Q: The target is an archaeal tyrosine specific protein phosphatases domain-containing protein.

Target sequence: MVSKILDHLYLGDAVDAMKFEGEIICVMQEIPKFEKEKAYWIPIIRTKGKNPIDWDRLIGEQEVDVTALPHQLDLVADLIDKNIKQNKDVLVHCMASIERSPLTIVYYLHKRKNMGYNEAYSYVKKIHPTASNRLNWLNLSYDEVTS

Starting minibinder: NLKEVLEEAQEAAQDIVYSGDIGYESVKEFIDEYYEEFLEHLEDNEEAREKLDEIYRESMEALEENSKKEDPEIHFTNELSSFIVKLFRLADLL

Backbone model:
């Protein structure tokens, strides 16, 4: 089930994406073979082991380095803004809507809606309770997180 | 084999994305390279070759059209993924 974050802005998983009628932004690094042909593929993290098989293992492993990609997050933010400005519904999704797509929304709220990172995470968590806090993937300083 | 070509293409596309060097030239070079790699694995399958040529033509036309738009970087990312998805779909038919 999709979560409405703002007017026109939705957060969901891969099943939600298959049903969604608006613009679709897939932020997972594995190729989404189930996607509509015109969906945007904009992966927002780099991981150890680049193929899709590694992702299922990587979430649970302590030795996995996950780094968010600010240049990709900025592209998603631009695309979100473009769709909202045109009154078009947009879905940001990953496989399970737990880590990657919630982080993308948190980043967007911080950069474009003048929310602190912790404030943005709390906002998303309230609407989408399964969201995990992955701000550590952004390699932020303490001051950046608390501002 | 085609599975290996597609795995290499996915890795190469991820590297373009990770570097932030996504643009007309990098996407064009990617499409040209993986068109040729995919083509080498089709041998004498004329139907598959025709479908691959259509995918290539459509992707290059879209790339040219999108290079003229106001926000081209968003469109170049889309052309990269669209080409890969089309290759995966063609491979599934073979």
């Amino acid at each position: 089930m999709v979560s409405k974050i703002l007017d026109h802005l939705y957060l969901g998983d891969a099943v939600d994406a298959m049903k969604f009628e608006g613009e679709i932004i897939c932020v997972m690094q594995e190729i989404p073979k189930f996607e509509k042909e015109k969906a945007y593929w904009i992966p927002i993290i780099r991981t150890k082991g680049k193929n899709p098989i590694d992702w299922d293992r990587l979430i649970g492993e302590q030795e996995v380095d996950v780094t968010a990609l600010p240049h990709q997050l900025d592209l998603v933010a631009d695309l979100i803004d473009k769709n909202i400005k045109q009154n078009k519904d947009v879905l940001v999704h990953c496989m399970a809507s737990i880590e990657r797509s919630p982080l993308t929304i948190v980043y967007y709220l911080h950069k474009r809606k003048n929310m602190g990172y912790n404030e943005a995470y709390s906002y998303v968590k309230k609407i989408h309770p399964t969201a995990s806090n992955r701000l550590n993937w952004l390699n932020l300083s303490y001051d950046e997180v608390t501002s | 084999n085609l599975k290996e070509v597609l795995e290499e293409a996915q890795e190469a596309a991820q590297d373009i994305v990770y570097s932030g060097d996504i643009g007309y030239e990098s996407v064009k070079e990617f499409i040209d390279e993986y068109y040729e790699e995919f083509l080498e694995h089709l041998e004498d399958n004329e139907e598959a070759r025709e479908k691959l040529d259509e995918i290539y033509r459509e992707s290059m036309e879209a790339l040219e059209e999108n290079s003229k738009k106001e926000d081209p970087e968003i469109h170049f990312t889309n052309e990269l993924s669209s080409f890969i998805v089309k290759l995966f779909r063609l491979a599934d038919l073979l």

A: All structures and binding effects discussed here are computed predictions, not experimental findings.

Q: Does binding get worse or better with the binder mutations D15N and Y18R?

A: Worse, the predictions say, so the starting design stays the baseline. D15 has no stable contact, while Y18 rests against target I45 and R46. The mutant cannot be placed reliably on the target. An arginine might repel target R46, but neither mutation is tested alone.

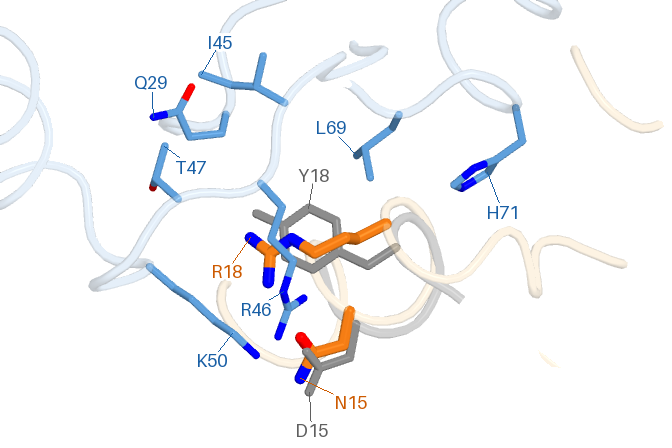
Y18R and D15N overlaid on the earlier pose near target I45 and R46, with old side chains gray, new ones orange and target residues blue. Here and below, any dashes link polar atoms that lie close in one sampled model; a bond that most other predictions lack is treated as absent in the text.

Q: After Q14R and K86N, does the binder attach better?

A: No, it is predicted to attach less well, and both are dropped. Q14 hydrogen-bonds to the backbone of target Q29, whereas K86 has no lasting partner. Arginine may be too long to preserve that bond, though the mutant's placement is too uncertain to tell.

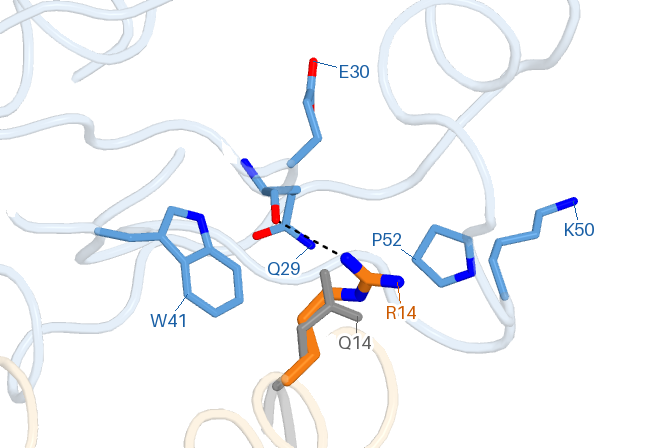
Q14R beside target Q29, E30 and W41.

Q: Is the mutant with E73K and S81E worth synthesizing for tighter binding?

A: No, its predicted binding is worse, so the baseline stands. E73 lies against target L75 and S81 against target W41, and the mutant has no dependable binding mode. A larger, charged glutamate may fit poorly beside the tryptophan, but the charge reversal at 73 could also matter.

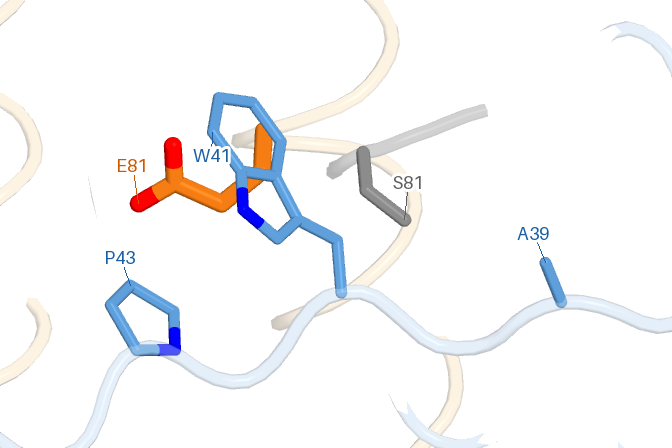
S81E beside target A39, W41 and P43.

Q: If we introduce S82R, should we expect the binder to improve?

A: Yes, improvement is expected, and S82R joins the baseline. The serine has no persistent contact, while arginine hydrogen-bonds to the backbone of target E37. Its length probably lets it span a gap that serine cannot.

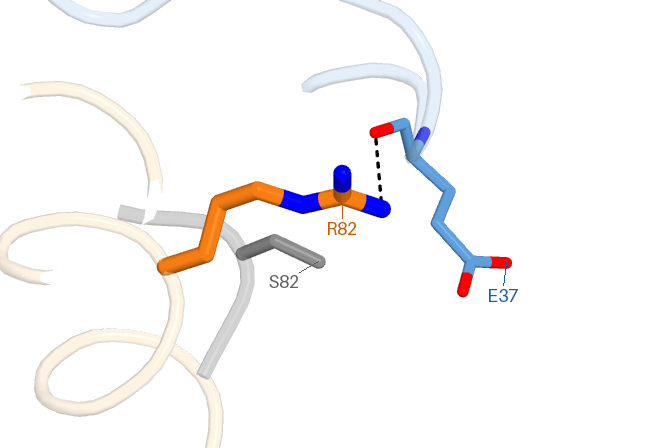
S82R with target E37.

Q: Do G20P and V85S make binding worse or better?

A: Worse, by prediction, so neither is kept. S85 replaces a faint touch on target I31 and P32 with a hydrogen bond to the P32 backbone, while loop residue 20 stops brushing target H71. Binder Y18 gains contacts, but V17, I74 and R89 lose theirs with target Q72, L75 and E35, respectively. Those losses may outweigh the gains.

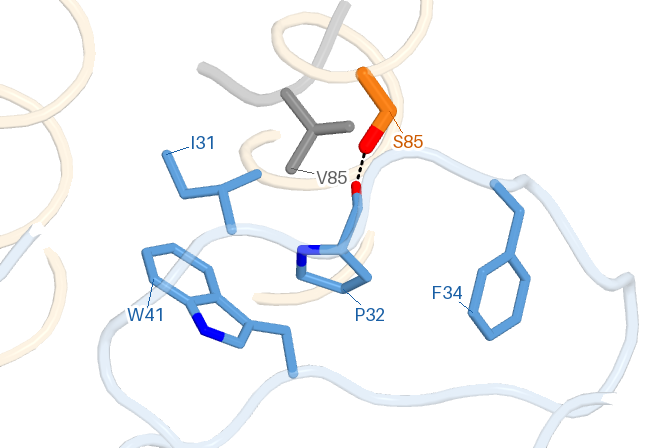
V85S among target I31, P32 and F34.

Q: Does the binder attach better after V17T?

A: No, it is expected to attach less well, and valine stays. V17 sits against target Q72, with its backbone hydrogen-bonded to target H71. The mutant has no trustworthy pose. Threonine swaps a methyl for a hydroxyl at similar size, which suggests that this spot prefers a nonpolar side chain.

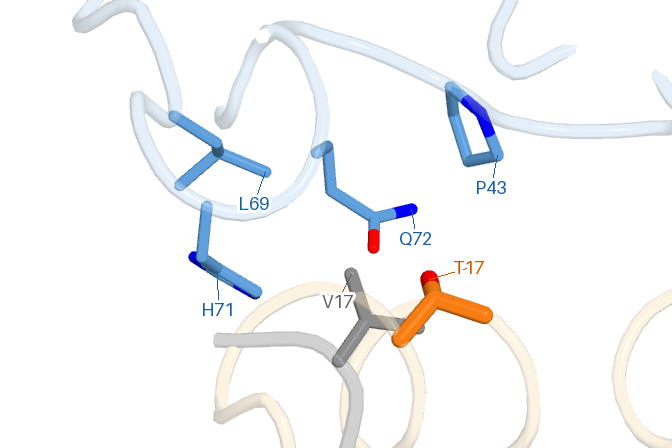
V17T near target P43, H71 and Q72.

Q: Is R89G worth making if I want tighter binding?

A: Probably not; predicted binding looks unchanged, and the baseline keeps R89. Glycine gives up hydrogen bonds to the backbone of target K33 and E35, so these apparently add little, perhaps because water can replace them.

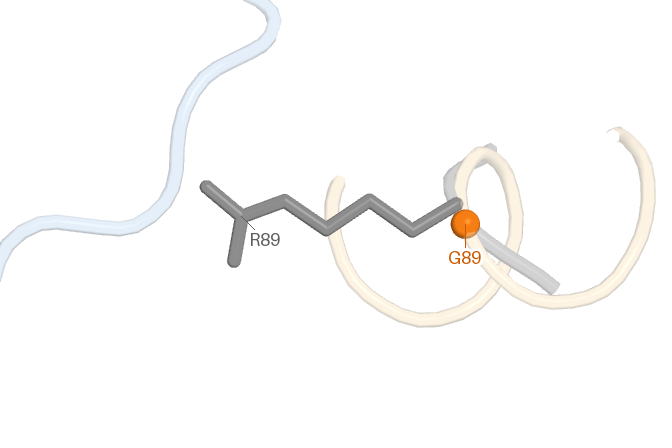
R89G, with the old binder overlaid on the new pose and no target residue near enough to draw.

Q: Should we expect improvement from D71M, S81G and V85S?

A: Yes, a gain is expected, and all three enter the baseline. In a binder loop, M71 leans on target D78 and K82, where aspartate had no stable contact and might have been repelled by D78. G81 only grazes target W41, while S85 hydrogen-bonds to the backbone of target P32 and K33. Binder N78, R82 and S85 all now meet target F34. Smaller side chains may let helix 4 settle closer, but V85S also appears in an earlier losing mutant, and no mutation earns the credit alone.

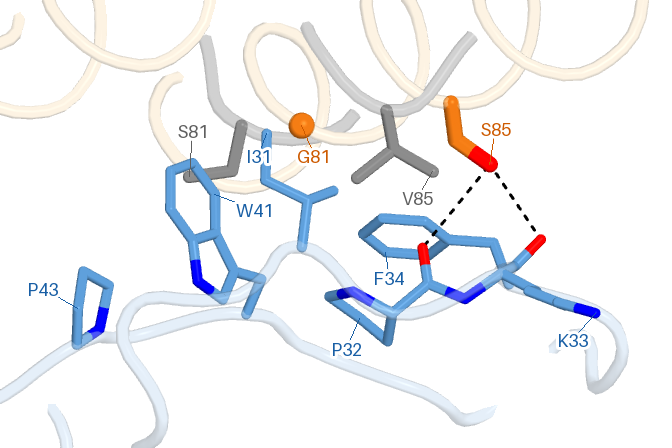
V85S and S81G near target P32, K33, F34 and W41.

Q: Is binding worse or better with Y18L and N78T?

A: Far better in the predictions, making this the baseline. L18 keeps tyrosine's contacts with target R46 and L69, adds P43 and I45, and bonds to R46 through its own backbone. T78 retains packing against target F34 and Y40 and a hydrogen bond to the W41 backbone, losing the bond to A39. Binder Q14 and V17 now reach target W41, and E70 forms a salt bridge with target K82. Leucine may fit the nonpolar patch more snugly, though its effect cannot be separated from threonine's.

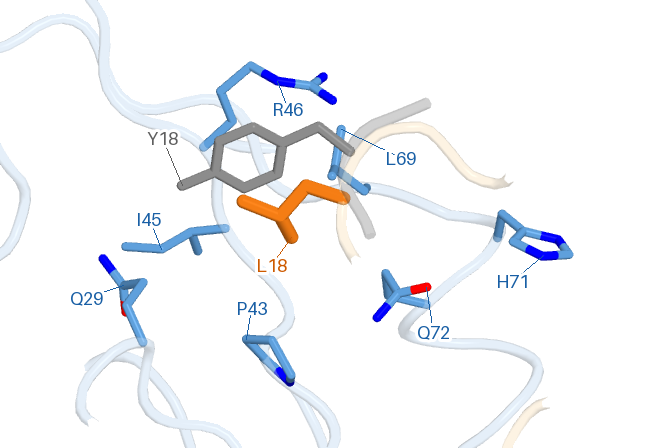
Y18L among target P43, I45, R46 and L69.

Q: After L18Q, E64K and E73L, does the binder attach better than before?

A: No, it is modelled to attach about as before, so none is adopted. Q18 retains only target R46, L73 loses glutamate's hydrogen bond to target H71, and position 64 has no regular partner either way. Binder V17 regains target H71 and Q72, and H75 meets target Y40, which may offset the losses.

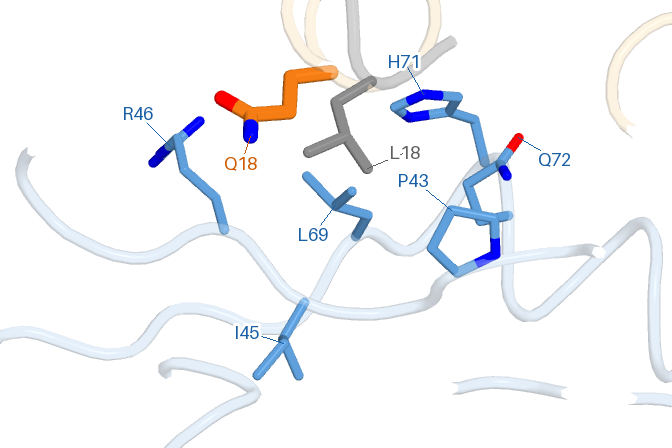
L18Q near target P43, R46 and L69.

Q: Would a mutant with V17M and R82Y be worth synthesizing?

A: No, it is predicted to bind far worse, and the baseline holds. M17 keeps target W41 and P43 and adds Q72. Y82 leaves target F34 for P32 and E35, while still bonding to the target backbone. Binder Q14 loses target Q29 and W41, and L18 loses target P43. The bulkier residues may displace helix 1, despite a new salt bridge from binder D15 to target R46.

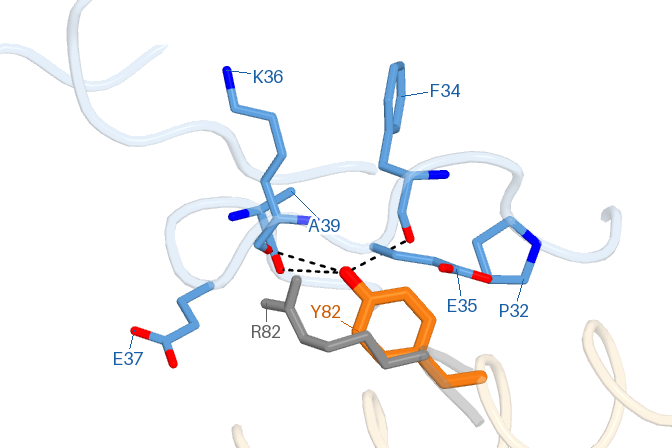
R82Y near target P32, F34, E35 and A39.

Q: If we introduce G20P and T77S, should the binder improve?

A: Yes, improvement is expected, and both are carried forward. P20 rests on target H71, which glycine only skimmed. S77 trades threonine's packing against target W41 for a hydrogen bond to its backbone, and binder Q14 adds a bond to target Q29. G20P made no such contact in the earlier losing mutant, so its value may depend on the surrounding sequence.

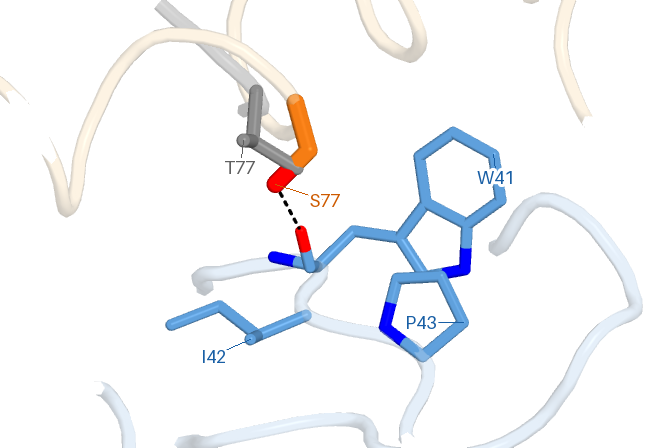
T77S beside target W41, I42 and P43.

Q: Does binding get worse or better with E11Q and R82K?

A: Most likely neither, according to the predictions, so the baseline is unchanged. Q11 picks up target K50, where glutamate had no firm contact. Binder K82 stays against target F34 but lacks arginine's bonds to the backbone of target E37 and A39. A long, positive side chain may matter more than those particular bonds.

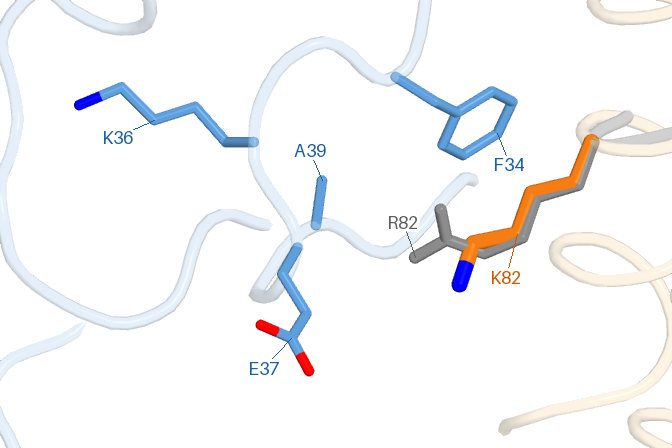
R82K near target F34, E37 and A39.

Q: Does the binder attach better after L18Y, T78W and R89E?

A: No, its computed binding is far weaker, and all three are discarded. Y18 loses target P43 and H71. W78 gives up target F34, Y40 and W41, bonding instead to the A39 backbone, and E89 loses the bond to target K33. Since R89G is tolerated, crowding by the aromatic rings is a plausible cause, although the new negative charge could contribute.

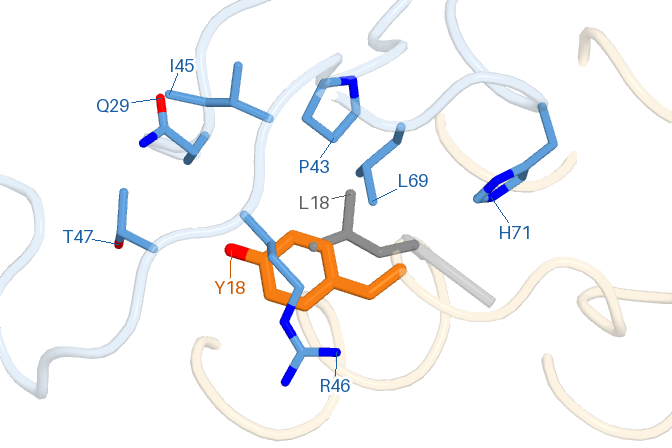
L18Y near target P43, R46, L69 and H71.

Q: Is E11N worth synthesizing for tighter binding?

A: Probably not; modelled binding looks about the same, and E11 stays. Glutamate has no consistent contact, and asparagine merely brushes target N51 and I53, while binder Q14 gains target P52. This position seems peripheral.

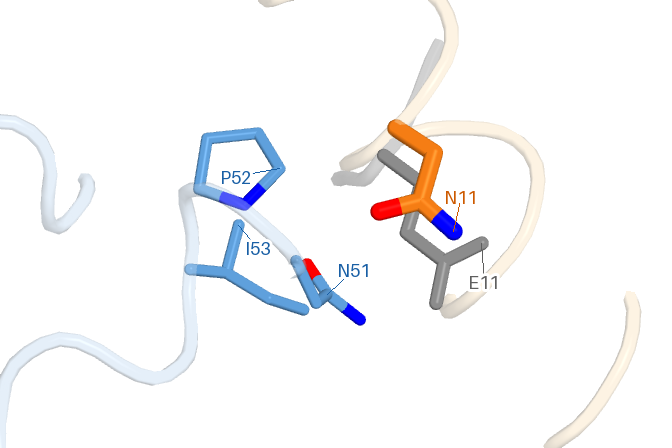
E11N near target N51, P52 and I53.

Q: Which design comes out best overall?

A: The baseline carrying Y18L, G20P, D71M, T77S, N78T, S81G, S82R and V85S. It is predicted to bind far better than the start, with a confidently modelled interface.

Its sequence: NLKEVLEEAQEAAQDIVLSPDIGYESVKEFIDEYYEEFLEHLEDNEEAREKLDEIYRESMEALEENSKKEMPEIHFSTELGRFISKLFRLADLL

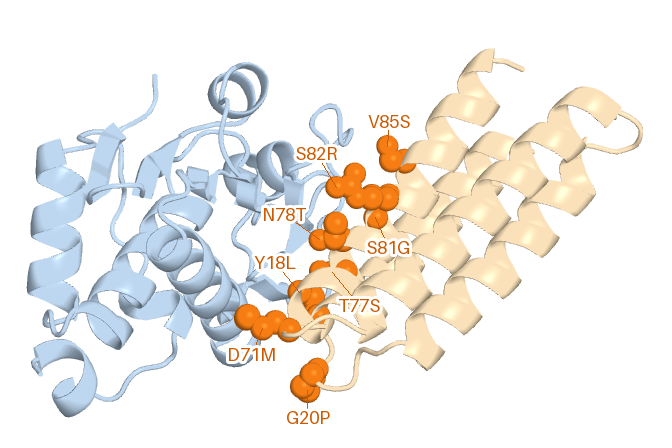
The final complex, with the target pale blue, the binder pale orange and side chains that differ from the start as orange spheres.

Q: What does this target want from a binder?

A: The predictions favor nonpolar packing combined with hydrogen bonds to the target's backbone. On binder helix 1, aliphatic V17 and L18 cover target W41, P43, R46 and L69, while the Q14 amide bonds to target Q29. In the loops, P20 and M71 lie against target H71 and D78.

On helix 4, they favor small hydroxyl side chains at 77, 78 and 85, bonding to the backbone of target W41 and K33, along with glycine at 81 and a long, positive residue at 82 beside target F34. Binder I74 and I84 supply hydrophobic packing against target Y40 and I31. Only S82R shows a predicted gain alone; the other gains belong to combinations.

Binder positions 11 and 89 seem to contribute little. The predictions argue against polar threonine at 17 and, less certainly because the mutations come in groups, against methionine at 17, arginine at 14 or 18, glutamate at 81, and aromatic rings at 18, 78 or 82.